# Variants of a helical minibinder against the flavodoxin WrbA

A phenylalanine on a surface loop is the landmark of this site on the multimeric flavodoxin WrbA from Clostridium. Charged and polar residues surround it, and two helices of a 70-residue minibinder lie against them. Every structure and outcome below is a computed prediction, and no binding was measured.

Target sequence: MKILLICDKDKRTIPSEVLKKDLLEFFSYKNFETKVIEAGRNSFKHCIGCFSCWIKTPGKCVLKDSMSEVNKSYINSDIVIYLTPIIFGQYSANIKTIIDRAQPYCLPFFKVINGVIKHPLRYEKNPKEIIVAYGDDVTKEEKSTFQDLIDNHGRNYRDVFYSLKIEDNKKILDDLKKII

Starting binder: GRRPVELALRASRKALRGIAAGQPPARKTLQEMEDELQYMLNVARQQDDEEVVAELEPHVKALEDYLRDQ

Predicted structure:
């Protein structure tokens, strides 16, 4: 099994660091092929919204940086886990940059899926996506805003877990072990 | 949606009021806030969302100026 873990390098909490360590120990125990990507403030160029990855260079972003290796790892993974802080009710900038530049995975055509207009995925086999959202001082409004974001995302088959205090981690880890 | 922008402006106004009152949040907190607001501003510019740009620009500038001067 191939695991891709995408983390925010800059914005971390004690619960998120503990959970990350426990997940990596579990993956090592299971002998999974695991890759960890630490997304920092300057790790990747921001998406410019040009849509070239749909039309001019299908499946490839025109921006030249290490994001091409992240995208290659993404498509070759069985499971992708986003470990992201909740900032103003959304992904951090660092994680959102990777998500926005995932457009090369999508076909240029739109479909209606579950009553929402979505892009079909470019490849027949795509990883299962899991979101582990964290934060020390996340308000009810922020959590609700984040959940609404996930529910209306173009690929709404993501499992979502909330690590808002250290006591949340045991159940999250137990549940993750059942679906990984 | 507008809710992340509303949450961000609310948090930033609180931080700027703290600065003006001589009770600034920790530098790391302000740095993280400025980083996220700048990202949101860049997205608003790409989308030509003039209203959101106008709302975010003064906050980003005020936080940048404070952090540079400290």
């Amino acid at each position: 099994m191939k695991i891709l873990l995408i983390c925010d390098k800059d914005k971390r909490t004690i619960p998120s660091e503990v959970l990350k360590k426990d997940l990596l120990e579990f993956f090592s125990y299971k002998n999974f092929e695991t890759k960890v990507i630490e997304a920092g403030r300057n790790s990747f160029k921001h998406c410019i919204g040009c849509f070239s990855c749909w039309i001019k260079t299908p499946g490839k972003c025109v921006l030249k940086d290490s994001m091409s290796e992240v995208n290659k790892s993404y498509i070759n993974s069985d499971i992708v886990i986003y470990l992201t802080p909740i900032i103003f009710g959304q992904y951090s900038a660092n994680i959102k940059t990777i998500i926005d530049r995932a457009q090369p995975y999508c076909l240029p055509f739109f479909k209606v899926i579950n009553g929402v207009i979505k892009h079909p995925l470019r490849y027949e086999k795509n990883p299962k996506e899991i979101i582990v959202a964290y934060g020390d001082d996340v308000t009810k409004e922020e959590k609700s805003t984040f959940q609404d974001l996930i529910d209306n995302h173009g690929r709404n088959y993501r499992d979502v877990f909330y690590s808002l205090k250290i006591e949340d981690n045991k159940k999250i880890l137990d549940d993750l072990k059942k679906i990984i | 949606g507008r809710r992340p922008v509303e949450l961000a402006l609310r948090a930033s106004r609180k931080a700027l009021r703290g600065i003006a009152a001589g009770q600034p949040p920790a530098r790391k907190t302000l740095q993280e806030m400025e980083d996220e607001l700048q990202y949101m501003l860049n997205v608003a510019r790409q989308q030509d969302d003039e209203e959101v740009v106008a709302e975010l620009e003064p906050h980003v500038k005020a936080l940048e100026d404070y952090l540079r001067d400290q």

Each variant is made from the running best and compared with it. All swaps are in the binder.

## 1. L7Q

Binder L7, in helix 1, packs against that phenylalanine, target F88, and against E141, E142 and T145. Glutamine here is predicted to impair binding and is dropped. Q7 keeps the same neighbors and hydrogen-bonds to target T145, but this probably does not repay the loss of nonpolar surface beside the ring.

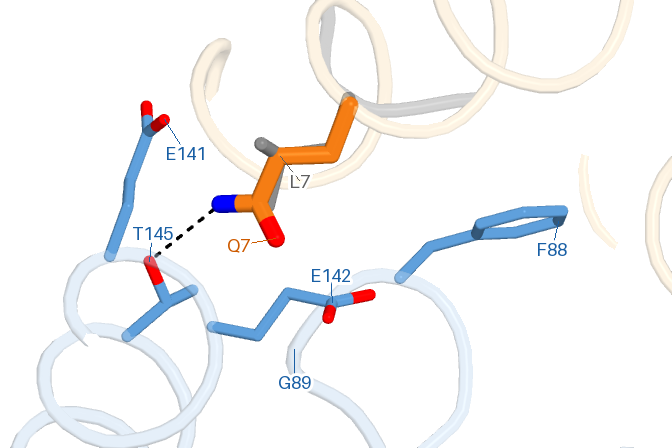
L7Q near target F88, E141, E142 and T145, with the old side chain gray, the new one orange and target residues blue. These views use one predicted model apiece and draw its polar contacts as dashes; the text goes by what most predictions agree on, which may be fewer bonds.

## 2. D35R

Binder D35, in helix 2, forms a salt bridge with target R41. With the charge reversed, the modelled interface improves, and this variant becomes the running best. R35 packs on target R41 and A93 and hydrogen-bonds to N94 and the R41 backbone, while binder E32 gains a salt bridge with target K11. Arginine's reach and hydrogen bonding apparently outweigh the nearby like charge.

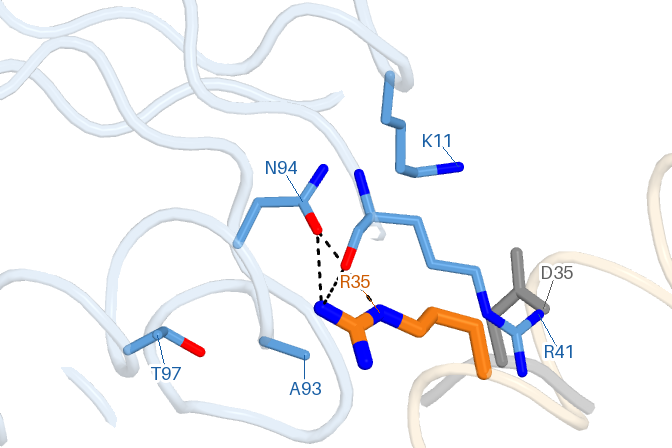
D35R among target R41, A93, N94 and T97.

## 3. A8I/N42Q

Binder A8 rests on target F88, and binder N42 grazes target H46. The variant is far inferior by the score and is discarded. I8 still contacts F88, Q42 packs on H46, and binder Q38 gains a hydrogen bond to target R41. These contacts do not explain the loss, though isoleucine may crowd the ring.

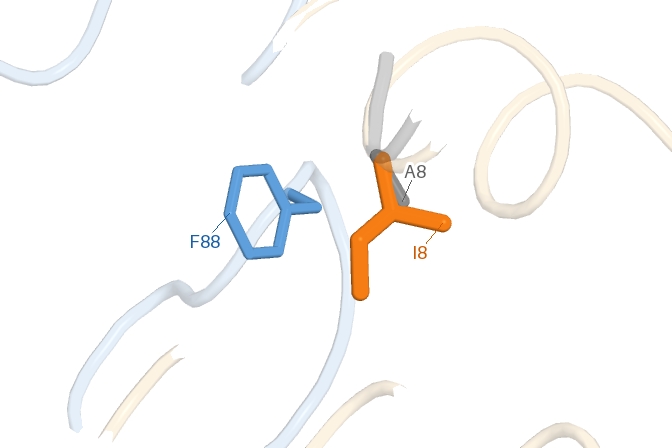
A8I beside target F88.

## 4. L7S/A8L/R10K

Binder L7 and A8 both touch target F88, and binder R10 pairs with target E141. The swaps are predicted to be severely damaging and are not kept. No reliable pose emerges. Shrinking one side chain and enlarging the next may spoil the fit around F88, but R10K could also contribute.

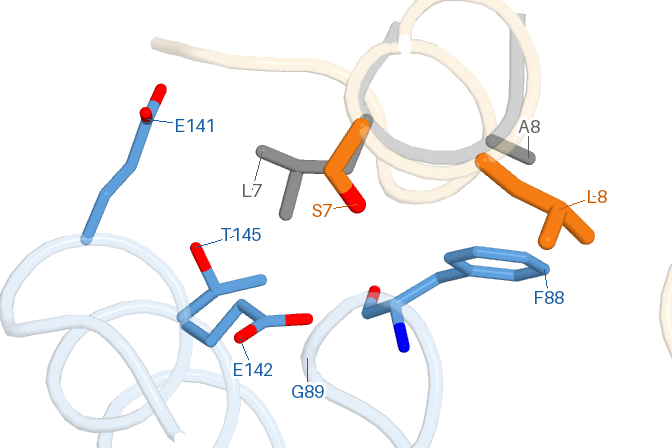
L7S/A8L laid onto the earlier pose, near target F88, E141 and T145.

## 5. P4L/V43N

Binder P4 sits against target Q90 and T145, whereas binder V43 has no steady partner. The modelled interface deteriorates, so the running best stands. L4 adds contact with target G89, N43 hydrogen-bonds to target H46, and binder R3 to target T145. The added contacts leave the decline unexplained; proline may simply suit the start of helix 1.

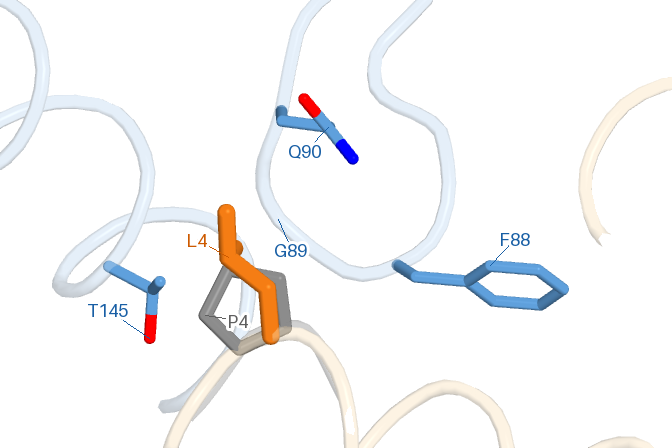
P4L near target G89, Q90 and T145.

## 6. L7R/E36Y

Binder L7 covers target F88. Binder E36 packs on target I87, F88, S92 and A93 and hydrogen-bonds to the A93 backbone. This pair is predicted to impair binding greatly and is rejected. The binder's placement becomes uncertain, plausibly from a charge beside F88, a bulky ring replacing the backbone-binding carboxylate, or both.

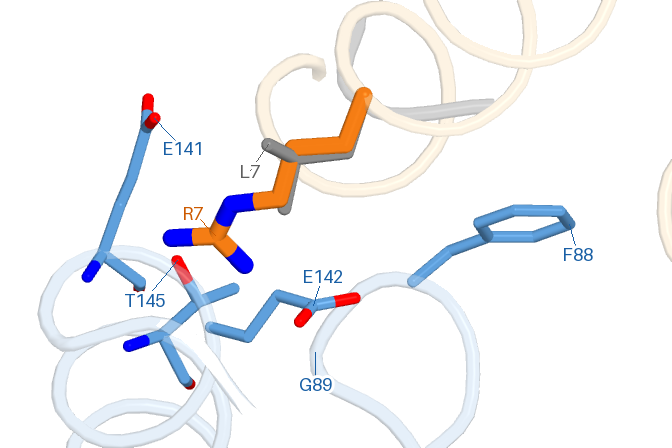
L7R laid onto the earlier pose, near target F88, E141 and E142.

## 7. R35K/V43H

Binder R35 hydrogen-bonds to target N94 and the R41 backbone, and binder V43 has no lasting contact. By the score, the variant is much inferior, and it is set aside. K35 loses both bonds yet stays near the positive R41, while H43 finds no steady partner. Binder E34 also loses its salt bridge with R41, and binder E36 its contact with target S92. Positive charge alone seems insufficient at 35, although V43H may share responsibility.

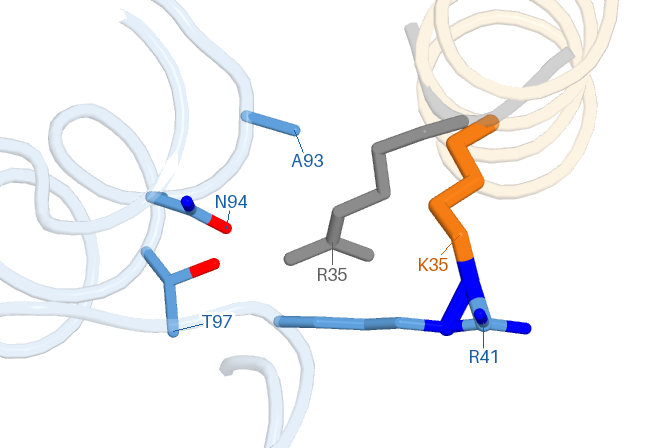
R35K among target R41, A93 and N94.

## 8. L37H/Y39R

Binder L37 brushes target F88. Binder Y39 lies against target H46, A93 and K96 and hydrogen-bonds to D100. The modelled interface deteriorates sharply, and neither swap is retained. With no dependable pose, the cause is open: arginine would replace a well-packed ring with a charge near K96, and histidine would add polarity near F88.

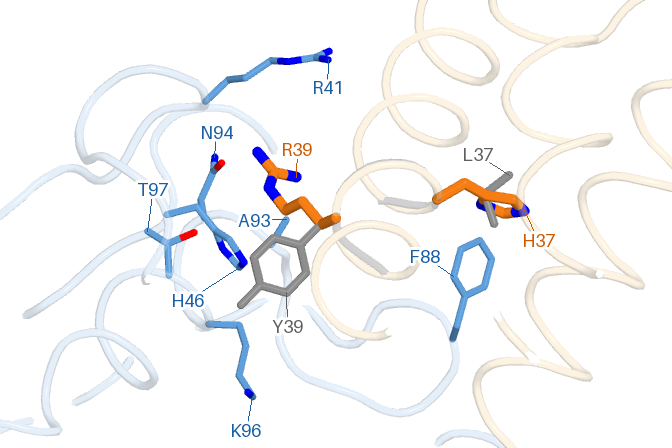
L37H/Y39R laid onto the earlier pose, near target H46, F88, A93 and K96.

## 9. L7F/E32N/V43E

Binder L7 packs on target F88 and its neighbors, binder E32 pairs with target K11, and binder V43 remains unengaged. Together the swaps are predicted to improve binding, and all enter the running best. F7 keeps the leucine's contacts and adds target G89. N32 packs on K11 without the salt bridge, and E43 pairs with target K96 despite the nearby D100. Binder R3 leaves target T145. The larger nonpolar surface and the new ion pair are both plausible contributors, but neither is isolated.

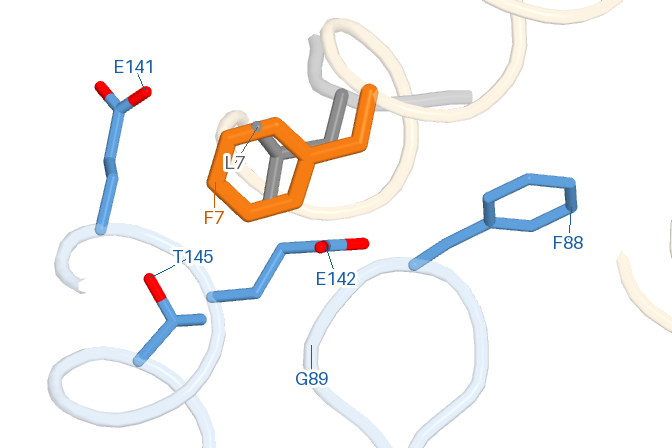
L7F near target F88, G89, E141, E142 and T145.

## 10. R35Y/E36L

Binder R35 and E36 hydrogen-bond to target N94 and the A93 backbone, respectively. Replacing both is predicted to be highly damaging, and the running best is unchanged. The model cannot place this variant with confidence. The patch probably needs polar partners, and leucine's side chain cannot hydrogen-bond.

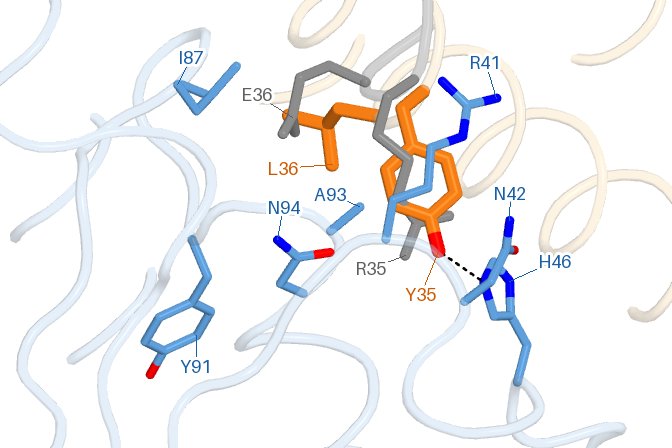
R35Y/E36L near target R41, I87, A93 and N94.

## 11. A8D/M40Q

Binder A8 and M40 contact target F88 from different helices. The variant proves far inferior by the score and goes no further. No convincing complex forms, perhaps because the ring's nonpolar surroundings become charged and polar.

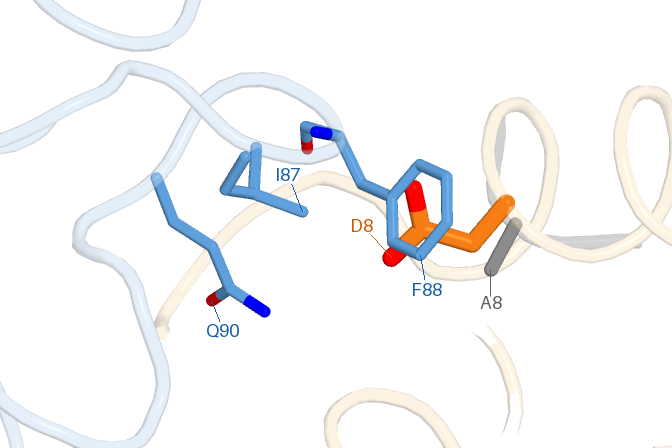
A8D laid onto the earlier pose, near target I87, F88 and Q90.

## 12. F7R/E36L/M40Q

Binder F7, E36 and M40 all touch target F88, and E36 also bonds to the target's A93 backbone. Predicted binding is greatly impaired, so these swaps are abandoned. The pose is again unreliable. Each swap has appeared in another unfavorable combination, but never alone; together they likely disrupt both the nonpolar packing and the backbone bond.

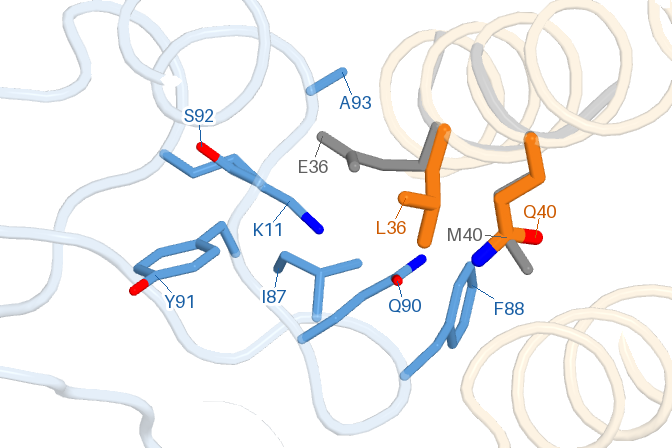
E36L/M40Q laid onto the earlier pose, near target I87, F88, S92 and A93.

## 13. P4K/K28R/R35K

Binder P4 contacts target Q90 and T145, binder K28 skims target D10, and binder R35 bonds to target N94. The modelled interface deteriorates severely, leaving the running best in place. No trustworthy pose is available to interpret, though the result agrees with the earlier losses in variants that replaced P4 or R35.

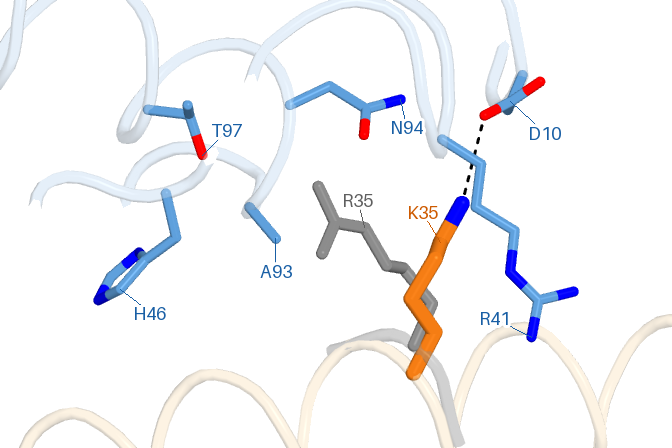
R35K near target R41, A93, N94 and T97.

## 14. R3N/P4E

Binder R3 forms a salt bridge with target E141, next to binder P4 on target Q90 and T145. The pair is predicted to be very damaging and is not carried forward. The binder finds no well-defined position. Removing a positive charge and adding a negative one may be unfavorable near target E141 and E142, and the proline is lost too.

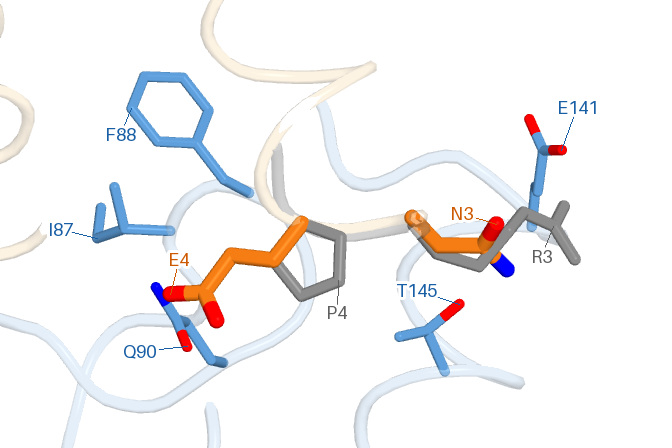
R3N/P4E laid onto the earlier pose, near target Q90, E141 and T145.

## 15. R3K/E36D

Binder R3 pairs with target E141, while binder E36 packs along target I87, F88, S92 and A93. This variant is superior by the score and becomes the running best. K3 preserves the salt bridge. D36 packs only on I87, but keeps the A93 backbone bond and pairs with target K11. Binder K28 now pairs with target D10, the binder Q31 backbone bonds to target R41, and binder R35 bonds to target T97. The shorter acid may let helix 2 seat better, though its effect cannot be separated from that of R3K.

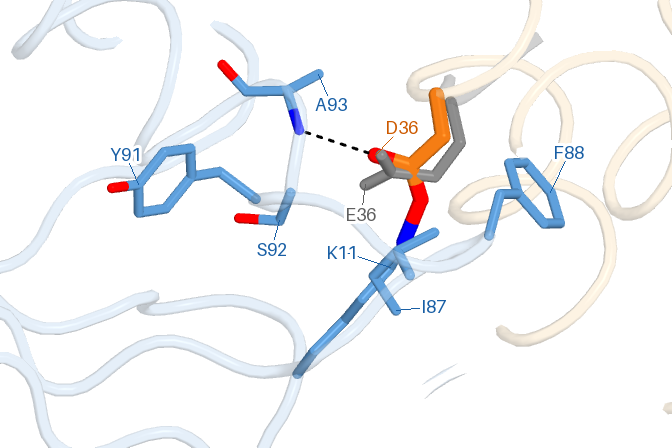
E36D near target K11, I87, F88 and A93.

## 16. K28Y/Q46M

Binder K28 forms a salt bridge with target D10, and binder Q46 lightly touches target C47 and I48. The swaps are predicted to be tolerated, with essentially no change, and are not adopted. Y28 makes no steady contact, while M46 packs on I48. Target R41 gains a hydrogen bond from binder N32 but loses its links to binder Q31 and E34. Gains and losses may cancel, or these peripheral positions may matter little.

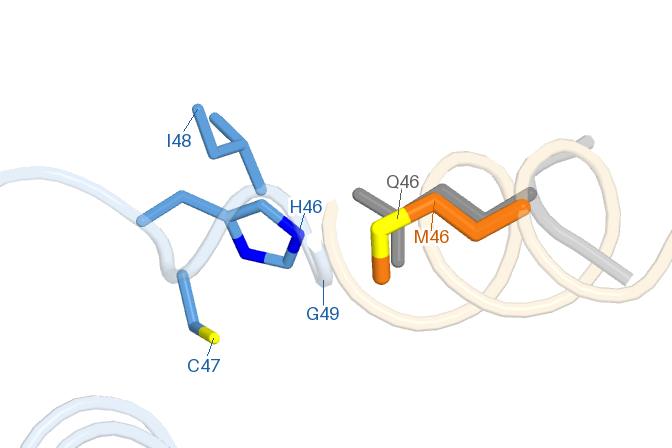
Q46M near target H46, C47 and I48.

## What the predictions favor

The overall best is variant 15, which carries R3K/L7F/E32N/D35R/E36D/V43E. Its interface is confidently modelled, and it is far superior to the start by the score.

Final binder: GRKPVEFALRASRKALRGIAAGQPPARKTLQNMERDLQYMLNEARQQDDEEVVAELEPHVKALEDYLRDQ

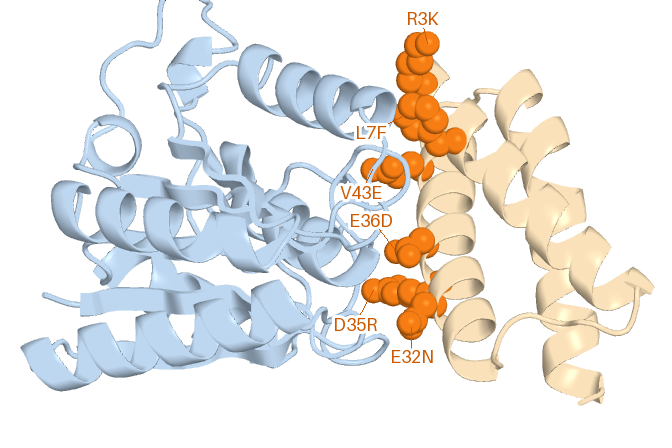
The final complex, with the target pale blue, the binder pale orange and side chains that differ from the start as orange spheres.

The predictions favor a nonpolar cover for target F88: phenylalanine or leucine at binder position 7, a small alanine at 8, and L37 and M40 from helix 2. Nearby, they favor proline at 4 against target Q90 and T145, and a positive residue at 3 facing target E141.

The rest of the site calls for well-placed polar groups. These are arginine at binder position 35 for target N94 and T97, and an acid at 36 for target K11 and the A93 backbone. Tyrosine at 39 reaches target D100, and glutamate at 43 pairs with target K96.

Changes to avoid are polar or charged swaps at 7, 8, 37 and 40, bulk at 8, lysine or tyrosine at 35, leucine or tyrosine at 36, and loss of P4 or Y39. Only L7Q and D35R were tested alone, so the other preferences are inferred from combinations.